An arginine on a loop of the epoxide hydrolase EphG, from Mycobacteriales, stood out as a charged landmark in a largely hydrophobic site. A 65-residue minibinder was modelled against this surface and altered in successive trials. All structures and binding effects described here were computed, and experiments would be needed to confirm them.

Target sequence: MTELTQTSTDNIRTVEGFLSALQDADYEAANAALDDHLVYQNVGLPTIRGRSRAMRLFRQMDGRMGFEVKIHRAAADGAAVLTERTDALILGPLRIQFWVCGVFEVHDGRITLWRDYFDFYDMTKALLRGVAGAVIPALKARM

Starting binder: DDDDEDEDEFELEENKEYDIKFAIMIALLRSLARFFKKNGDKNYKVARALEEVIEILIFYPALSN

Co-folded model of the target and the binder:
């Protein structure tokens, strides 16, 4: 039997709940899951520090961009939660779908770190497929 | 003091990499958006979606301050 603690299981559920809240555009629930001093990183982009700044980004997307997430696996090591996911960003006819690995840290039931790793070349290909799929639906990526 | 210089070097290198990749992605998005605008109304929604991506990417660095 794996030595997953109740805290590790709770941390995975916290991360899953947060990603689900973003997918559902439930920004009150998303905000409540984040620590005041959140560090939000997308590798290759500037770091966003602070829950309020990260939530400004997420709310900027409200009504403009959909977010879908499929978690393939998640594992906890203490406060750290590692995820392997497929994420999709949806803007009208444009669907940008890509692989991402992310690390979260959870302290006292709140996310203190969210860092996503994705390859820039893969993201460029995902964008180009999104454009092609917007014109030719058979080419559109699916979860 | 040496630690400060190391941090500055790291920060400058990171910013340089962001600027180049960022600029390439934005230029690609702008070219694609212009292409779809020139091809008439059926492609307008695609052009609009690409412009929204550009707006988000441009807004992103303002949040890092």
């Amino acid at each position: 039997m794996t030595e997953l603690t109740q805290t590790s299981t709770d941390n995975i559920r916290t991360v899953e709940g947060f990603l689900s809240a973003l997918q559902d555009a439930d920004y009150e629930a998303a905000n409540a899951a984040l620590d005041d001093h959140l560090v939000y990183q997308n590798v290759g982009l500037p770091t966003i520090r602070g829950r309020s700044r990260a939530m400004r980004l997420f709310r900027q997307m409200d009504g403009r961009m959909g977010f879908e997430v499929k978690i393939h696996r998640a594992a906890a090591d203490g406060a750290a939660v590692l995820t392997e996911r497929t994420d999709a960003l949806i803007l009208g006819p444009l669907r940008i779908q890509f692989w991402v690995c992310g690390v979260f840290e959870v302290h006292d039931g709140r996310i203190t770190l969210w860092r996503d790793y994705f390859d820039f070349y893969d993201m460029t290909k995902a964008l180009l497929r999104g454009v092609a799929g917007a014109v030719i639906p058979a080419l559109k990526a699916r979860m | 003091d040496d630690d400060d210089e190391d941090e500055d070097e790291f920060e400058l290198e990171e910013n340089k990499e962001y600027d180049i990749k960022f600029a390439i992605m934005i230029a690609l998005l702008r070219s694609l958006a212009r292409f779809f605008k020139k091809n008439g109304d059926k492609n307008y929604k695609v052009a609009r979606a690409l412009e929204e991506v550009i707006e988000i990417l441009i807004f992103y660095p303002a949040l890092s301050n």

The binder's first helix lay against the target's Phe120, Thr124, Leu127, Val131 and Val135. Its second ran past the target's Leu91 and Leu94, formed salt bridges with that arginine, Arg64, and ended near Leu45, Ile48 and Leu57. This design began as the current lead, against which each trial was judged.

Trial 1 combined L50K and E52R in the binder's second helix. Leu50 had grazed the target's Leu94, Leu127 and Val131, while Glu52 paired with its Arg64. The modelled interface deteriorated sharply, and no reliable pose emerged. Either substitution could have been responsible, since one put a charge among hydrophobic residues and the other set two arginines face to face.

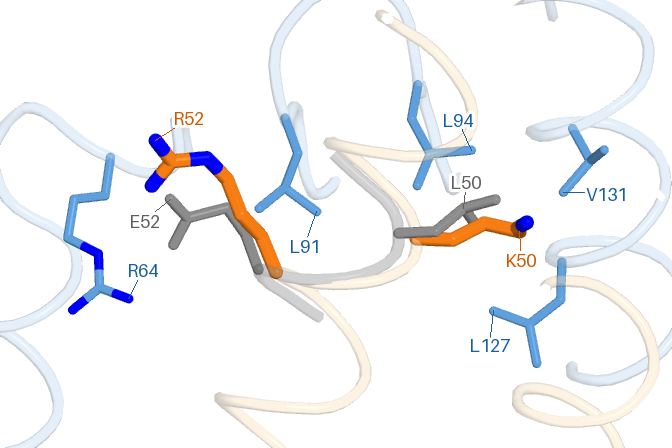
L50K and E52R near the target's Arg64, Leu94, Leu127 and Val131, with old side chains gray, new ones orange and target residues blue. These views use one predicted model apiece and draw its polar contacts as dashes; the text counts only contacts that most of the models share.

In trial 2, F22L accompanied V46W. The binder's Phe22, in the first helix, had brushed the target's Leu45, and Val46, in the second, had rested on its Ala134. Again the modelled interface deteriorated severely, leaving no trustworthy placement. Tryptophan may have been too bulky for the space a valine had filled.

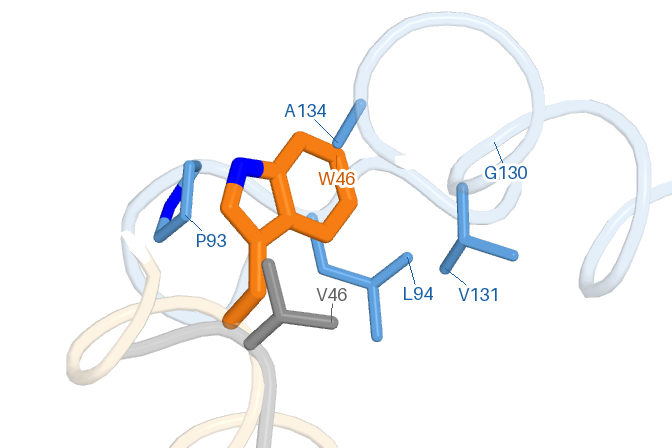
V46W beside the target's Leu94, Val131 and Ala134.

Trial 3 lengthened two valines of the binder's second helix through V46I and V53L. They had contacted the target's Ala134 and Leu91, respectively. The modelled interface improved, and this variant became the current lead. Ile46 reached the target's Val135 as well as Ala134, and Leu53 stayed on Leu91. The binder's Ile56 and Phe59 also picked up the target's Arg64 and Leu57, respectively. One extra carbon at each position probably filled space without crowding, although the two contributions could not be separated.

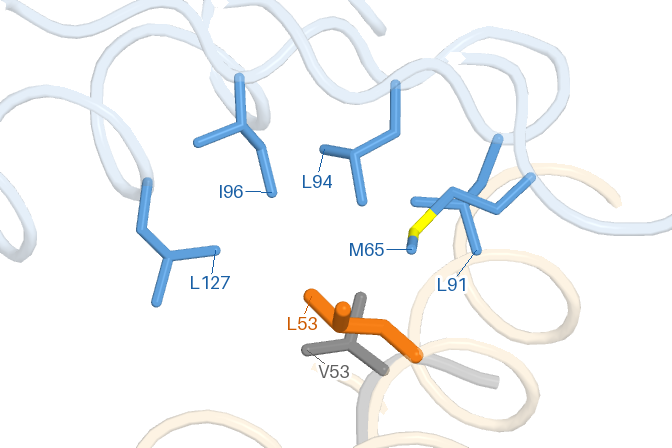
V53L among the target's Met65, Leu91, Leu94 and Ile96.

Trial 4 brought L28M and L50F. The binder's Leu28, in the first helix, had leaned on the target's Leu127, and Leu50 lightly touched Leu94, Leu127 and Val131. A large deterioration of the modelled interface followed. Phe50 settled against the target's Leu94 and Val131, but Met28 found no stable partner, and the binder's Lys21 and Met25 lost the target's Phe120, with Met25 also leaving Thr124. The ring may have wedged the first helix away, or Leu28's contact may have been missed.

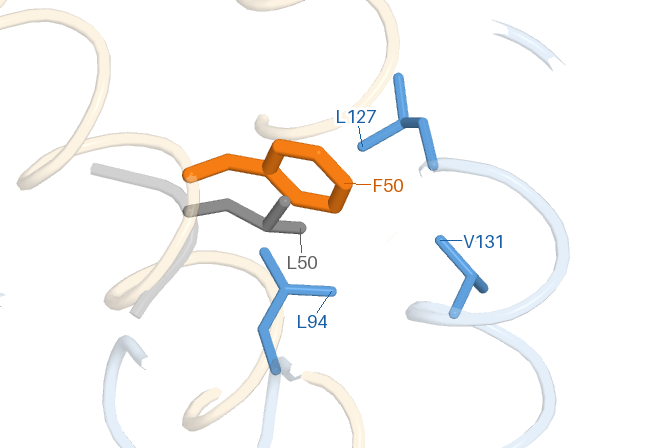
L50F beside the target's Leu94, Leu127 and Val131.

L50Y and F59V made up trial 5. The binder's Leu50 had skimmed the same hydrophobic patch, while Phe59, late in the second helix, covered the target's Arg56, Leu57 and Gln60. The modelled interface deteriorated badly, with no dependable pose. Valine offered much less surface than phenylalanine, but three unfavorable replacements of Leu50 also suggested little room there for charge or bulk.

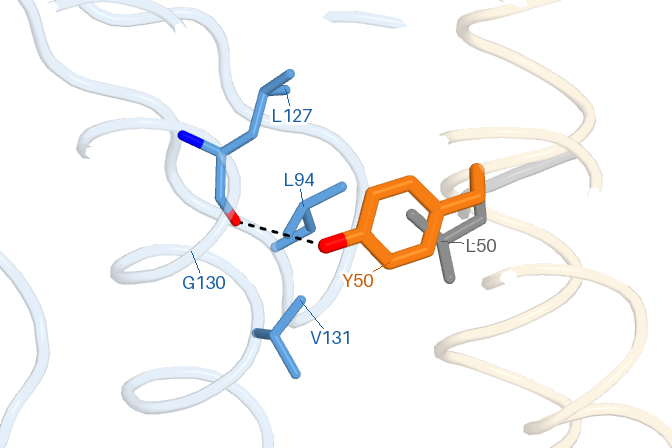
L50Y near the target's Leu94, Leu127, Gly130 and Val131.

Trial 6 applied Y18E and D19L to the binder's first helix. In the current lead, Tyr18 had no consistent partner and Asp19 just reached the target's Gly44. The modelled interface was essentially unchanged. Glu18 met Gly44 while Leu19 made no lasting contact, so one peripheral touch may simply have replaced another.

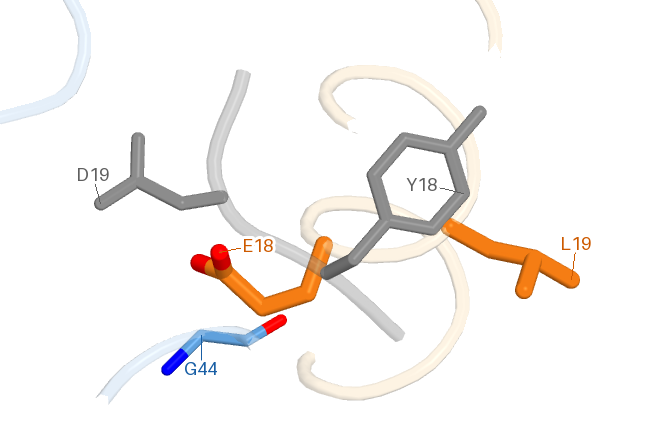
Y18E and D19L near the target's Gly44, with the old binder overlaid on the new pose.

Trial 7 paired F22L with L29V in the same helix, where Phe22 lay on the target's Leu45 and Leu29 on its Leu127. This left the modelled interface about as it was. Both smaller residues kept their partners, though the binder's Ile56 slipped off the target's Arg64. Modest hydrophobic side chains apparently sufficed here, which made V46W the likelier cause of the result in trial 2.

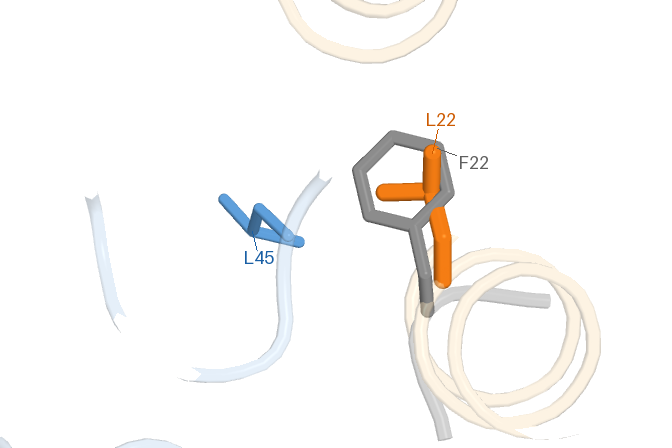
F22L beside the target's Leu45.

In trial 8, Y18E was joined by A62E, near the end of the binder's second helix. Neither Tyr18 nor Ala62 had held a steady target contact. The modelled interface improved, so both glutamates passed into the current lead. Glu18 lay against the target's Gly44, whereas Glu62 touched nothing consistently. The contacts did not explain the gain, and since Y18E had also appeared in a neutral trial, it could not take the credit alone.

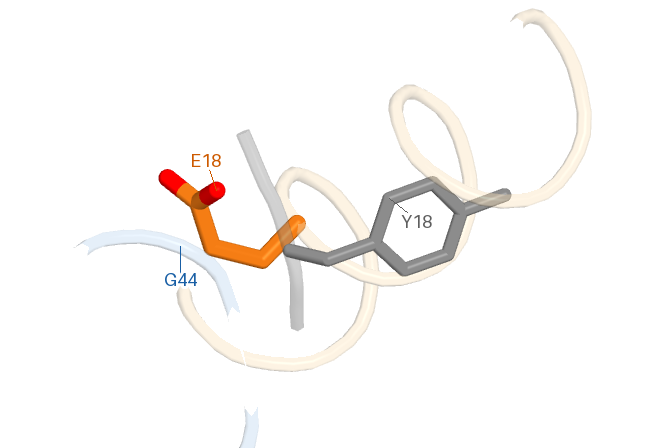
Y18E near the target's Gly44, with the old binder superimposed on the new pose.

Trial 9 introduced E52N and E55D at the two binder glutamates that formed salt bridges with the target's Arg64. The modelled interface held level. Asp55 preserved its bridge, while Asn52 only brushed the target's Arg64 and Leu91. One acidic partner seemed enough for this arginine.

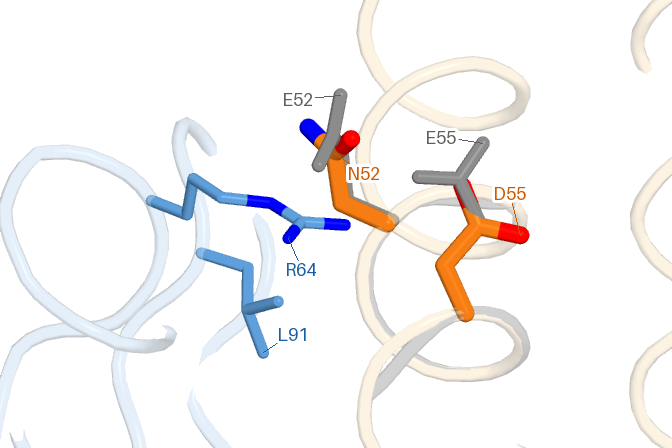
E52N and E55D beside the target's Arg64 and Leu91.

Trial 10 tested A49G and F59L in the second helix. The binder's Ala49 had nestled against the target's Leu91 and Leu94, and Phe59 against Leu57 and Gln60. Here the modelled interface deteriorated. Gly49 scarcely reached its leucines, although Leu59 kept both partners and the binder's Glu52 added packing against the target's Arg64. Both substitutions removed hydrophobic surface, and glycine may also have loosened the helix.

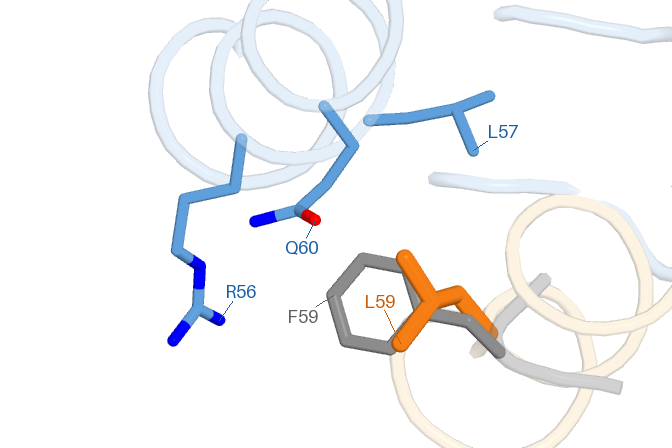
F59L near the target's Arg56, Leu57 and Gln60.

Trial 11 coupled I56F with F59L. The binder's Ile56 had sat against the target's Met61, Arg64 and Met65, and Phe59 against Leu57 and Gln60. The result was a deterioration of the modelled interface. Phe56 kept the two methionines and reached the target's Leu57 and Gln60 but left Arg64, while Leu59 retained its contacts. A ring one turn earlier apparently could not stand in for Phe59, or was itself a poor fit.

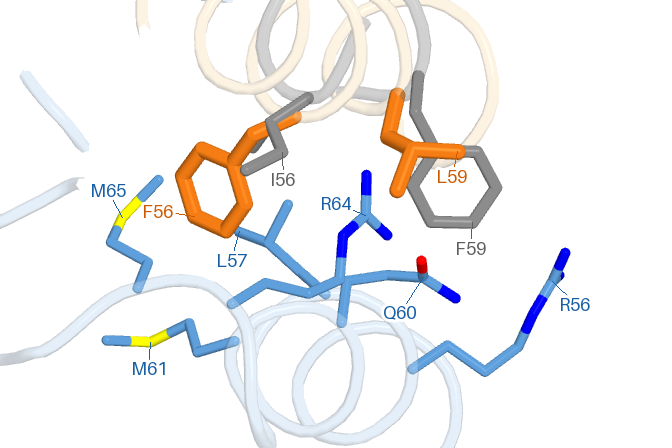
I56F and F59L facing the target's Leu57, Gln60, Met61, Arg64 and Met65.

F22L and F59L came together in trial 12, replacing the binder rings that touched the target's Leu45 and its Leu57 and Gln60, respectively. The modelled interface deteriorated greatly. Leu22 stayed on the target's Leu45, but Leu59 held only Gln60. The binder's Glu18 gained the target's Leu45 and Pro46, while Met25 lost Thr124. Because F22L had been tolerated earlier, suspicion fell on F59L, perhaps aggravated by losing both rings at once.

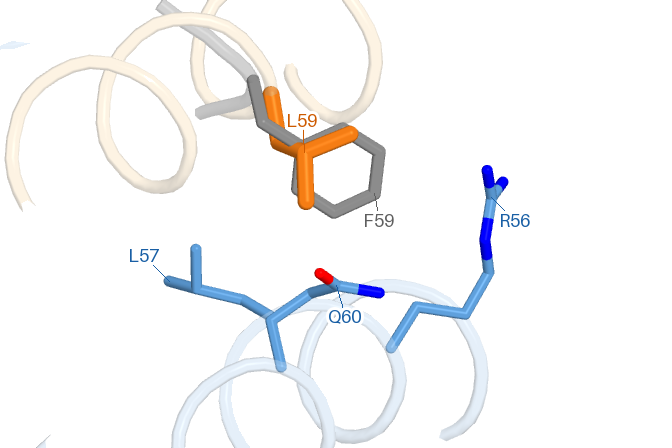
F59L alongside the target's Arg56, Leu57 and Gln60.

Trial 13 altered both helices with M25L and A49Q. The binder's Met25 had spanned the target's Phe120 and Thr124, and Ala49 its Leu91 and Leu94. With these substitutions the modelled interface deteriorated. Leu25 merely grazed the target's Phe120 and Leu127, and Gln49 kept only Leu91. Leucine probably lacked methionine's reach, and a long polar side chain may have fitted the leucine pair less snugly than a methyl group.

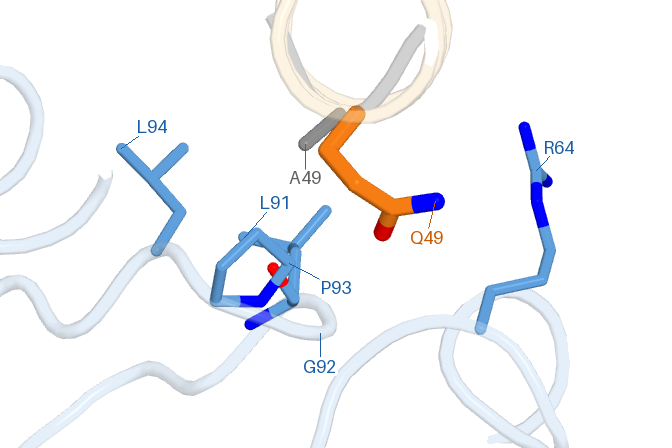
A49Q near the target's Leu91, Pro93 and Leu94.

Trial 14 carried L53R and F59M. The binder's Leu53 had rested on the target's Leu91, and Phe59 on Leu57 and Gln60. The modelled interface deteriorated steeply, and no credible pose remained. Burying arginine in hydrophobic surroundings was probably costly, and the ring at position 59 was gone as well.

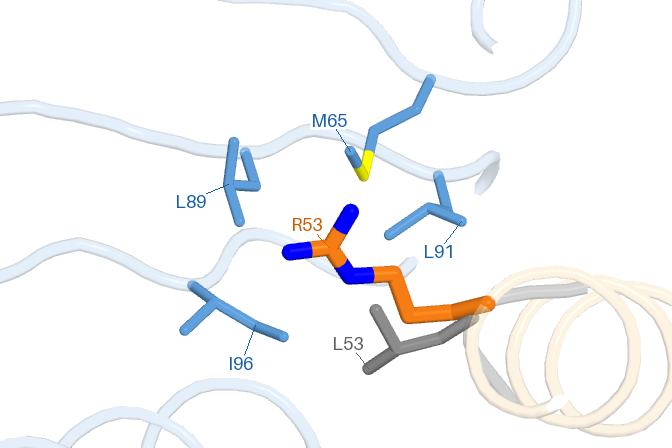
L53R near the target's Met65, Leu89, Leu91 and Ile96, with the variant placed on the earlier design's pose.

Trial 15 made two conservative substitutions, K21R and Y60F. The binder's Lys21 had lain on the target's Phe120, while Tyr60 hydrogen-bonded to its Asn42 and contacted Leu45, Pro46, Ile48 and Leu57. The modelled interface deteriorated. Arg21 kept the target's Phe120, but Phe60 lost the hydrogen bond and exchanged Pro46 for Tyr40, leaving Pro46 to the binder's Pro61. The missing hydroxyl was the likelier cause, though it was not tested alone.

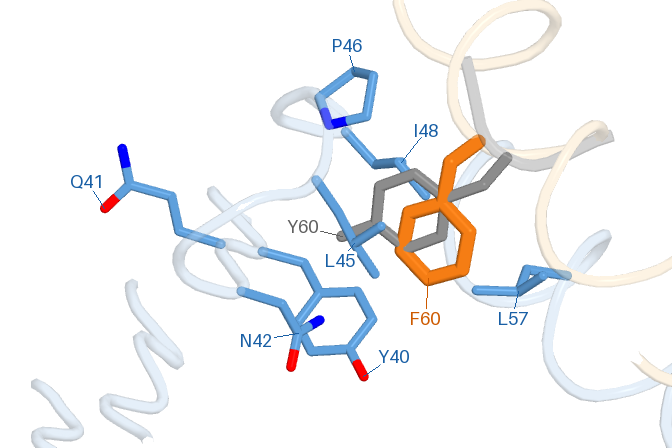
Y60F among the target's Tyr40, Asn42, Leu45, Pro46, Ile48 and Leu57.

Trial 16 combined E52Q with N65S. The binder's Glu52 had bridged to the target's Arg64, and its terminal Asn65 had made a backbone hydrogen bond with the target's Arg53. Little changed in the modelled interface. Gln52 faintly touched the target's Arg64 and Leu91, and Ser65 skimmed Thr47, Arg49 and Arg53. Both original interactions appeared dispensable, the salt bridge presumably because the binder's Glu55 remained.

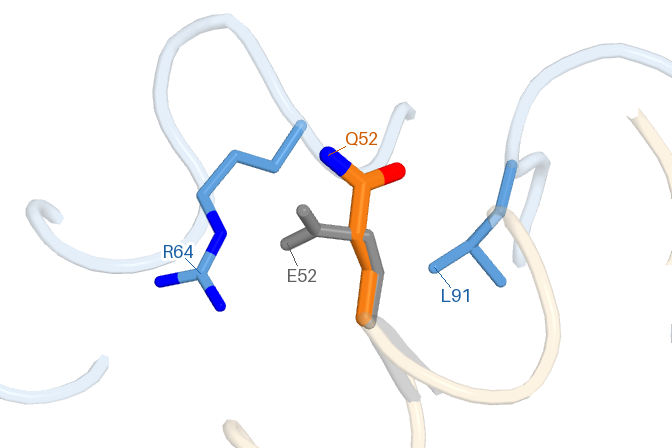
E52Q beside the target's Arg64 and Leu91.

The best design overall was the one from trial 8, carrying Y18E, V46I, V53L and A62E. Its modelled interface was confidently predicted and improved on the start.

Final binder: DDDDEDEDEFELEENKEEDIKFAIMIALLRSLARFFKKNGDKNYKIARALEELIEILIFYPELSN

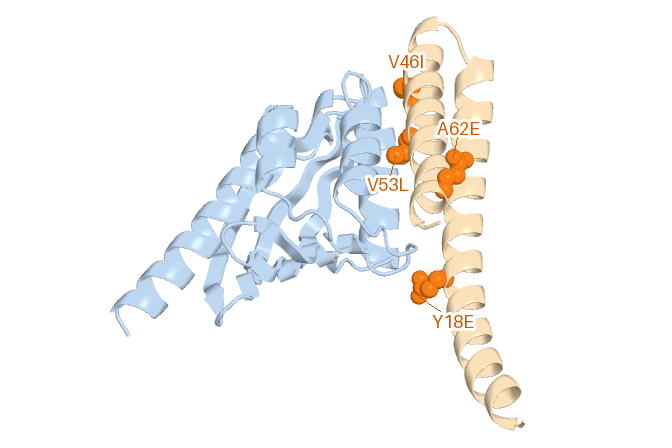
The final complex, with the target pale blue, the binder pale orange and side chains that differ from the start as orange spheres.

Taken together, the predictions favored closely fitted hydrophobic side chains along the binder's second helix. These were isoleucine at 46 for the target's Ala134 and Val135, alanine at 49 and leucines at 50 and 53 around its Leu91 and Leu94, and isoleucine at 56 for its methionines. They also favored phenylalanine at binder position 59, against the target's Leu57 and Gln60, and tyrosine at 60, bonding to its Asn42. In the first helix, Met25 and Leu28 appeared worth keeping for the target's Phe120, Thr124 and Leu127, while positions 22 and 29 accepted smaller hydrophobic residues. The target's Arg64 seemed content with one acid, at binder position 55.

Since substitutions always came in pairs, individual preferences remained inferences. With that caution, the predictions argued against large rings at binder positions 46 and 50, positive charge at 50, 52 or 53, glycine or glutamine at 49, and losing either the ring at 59 or the hydroxyl at 60.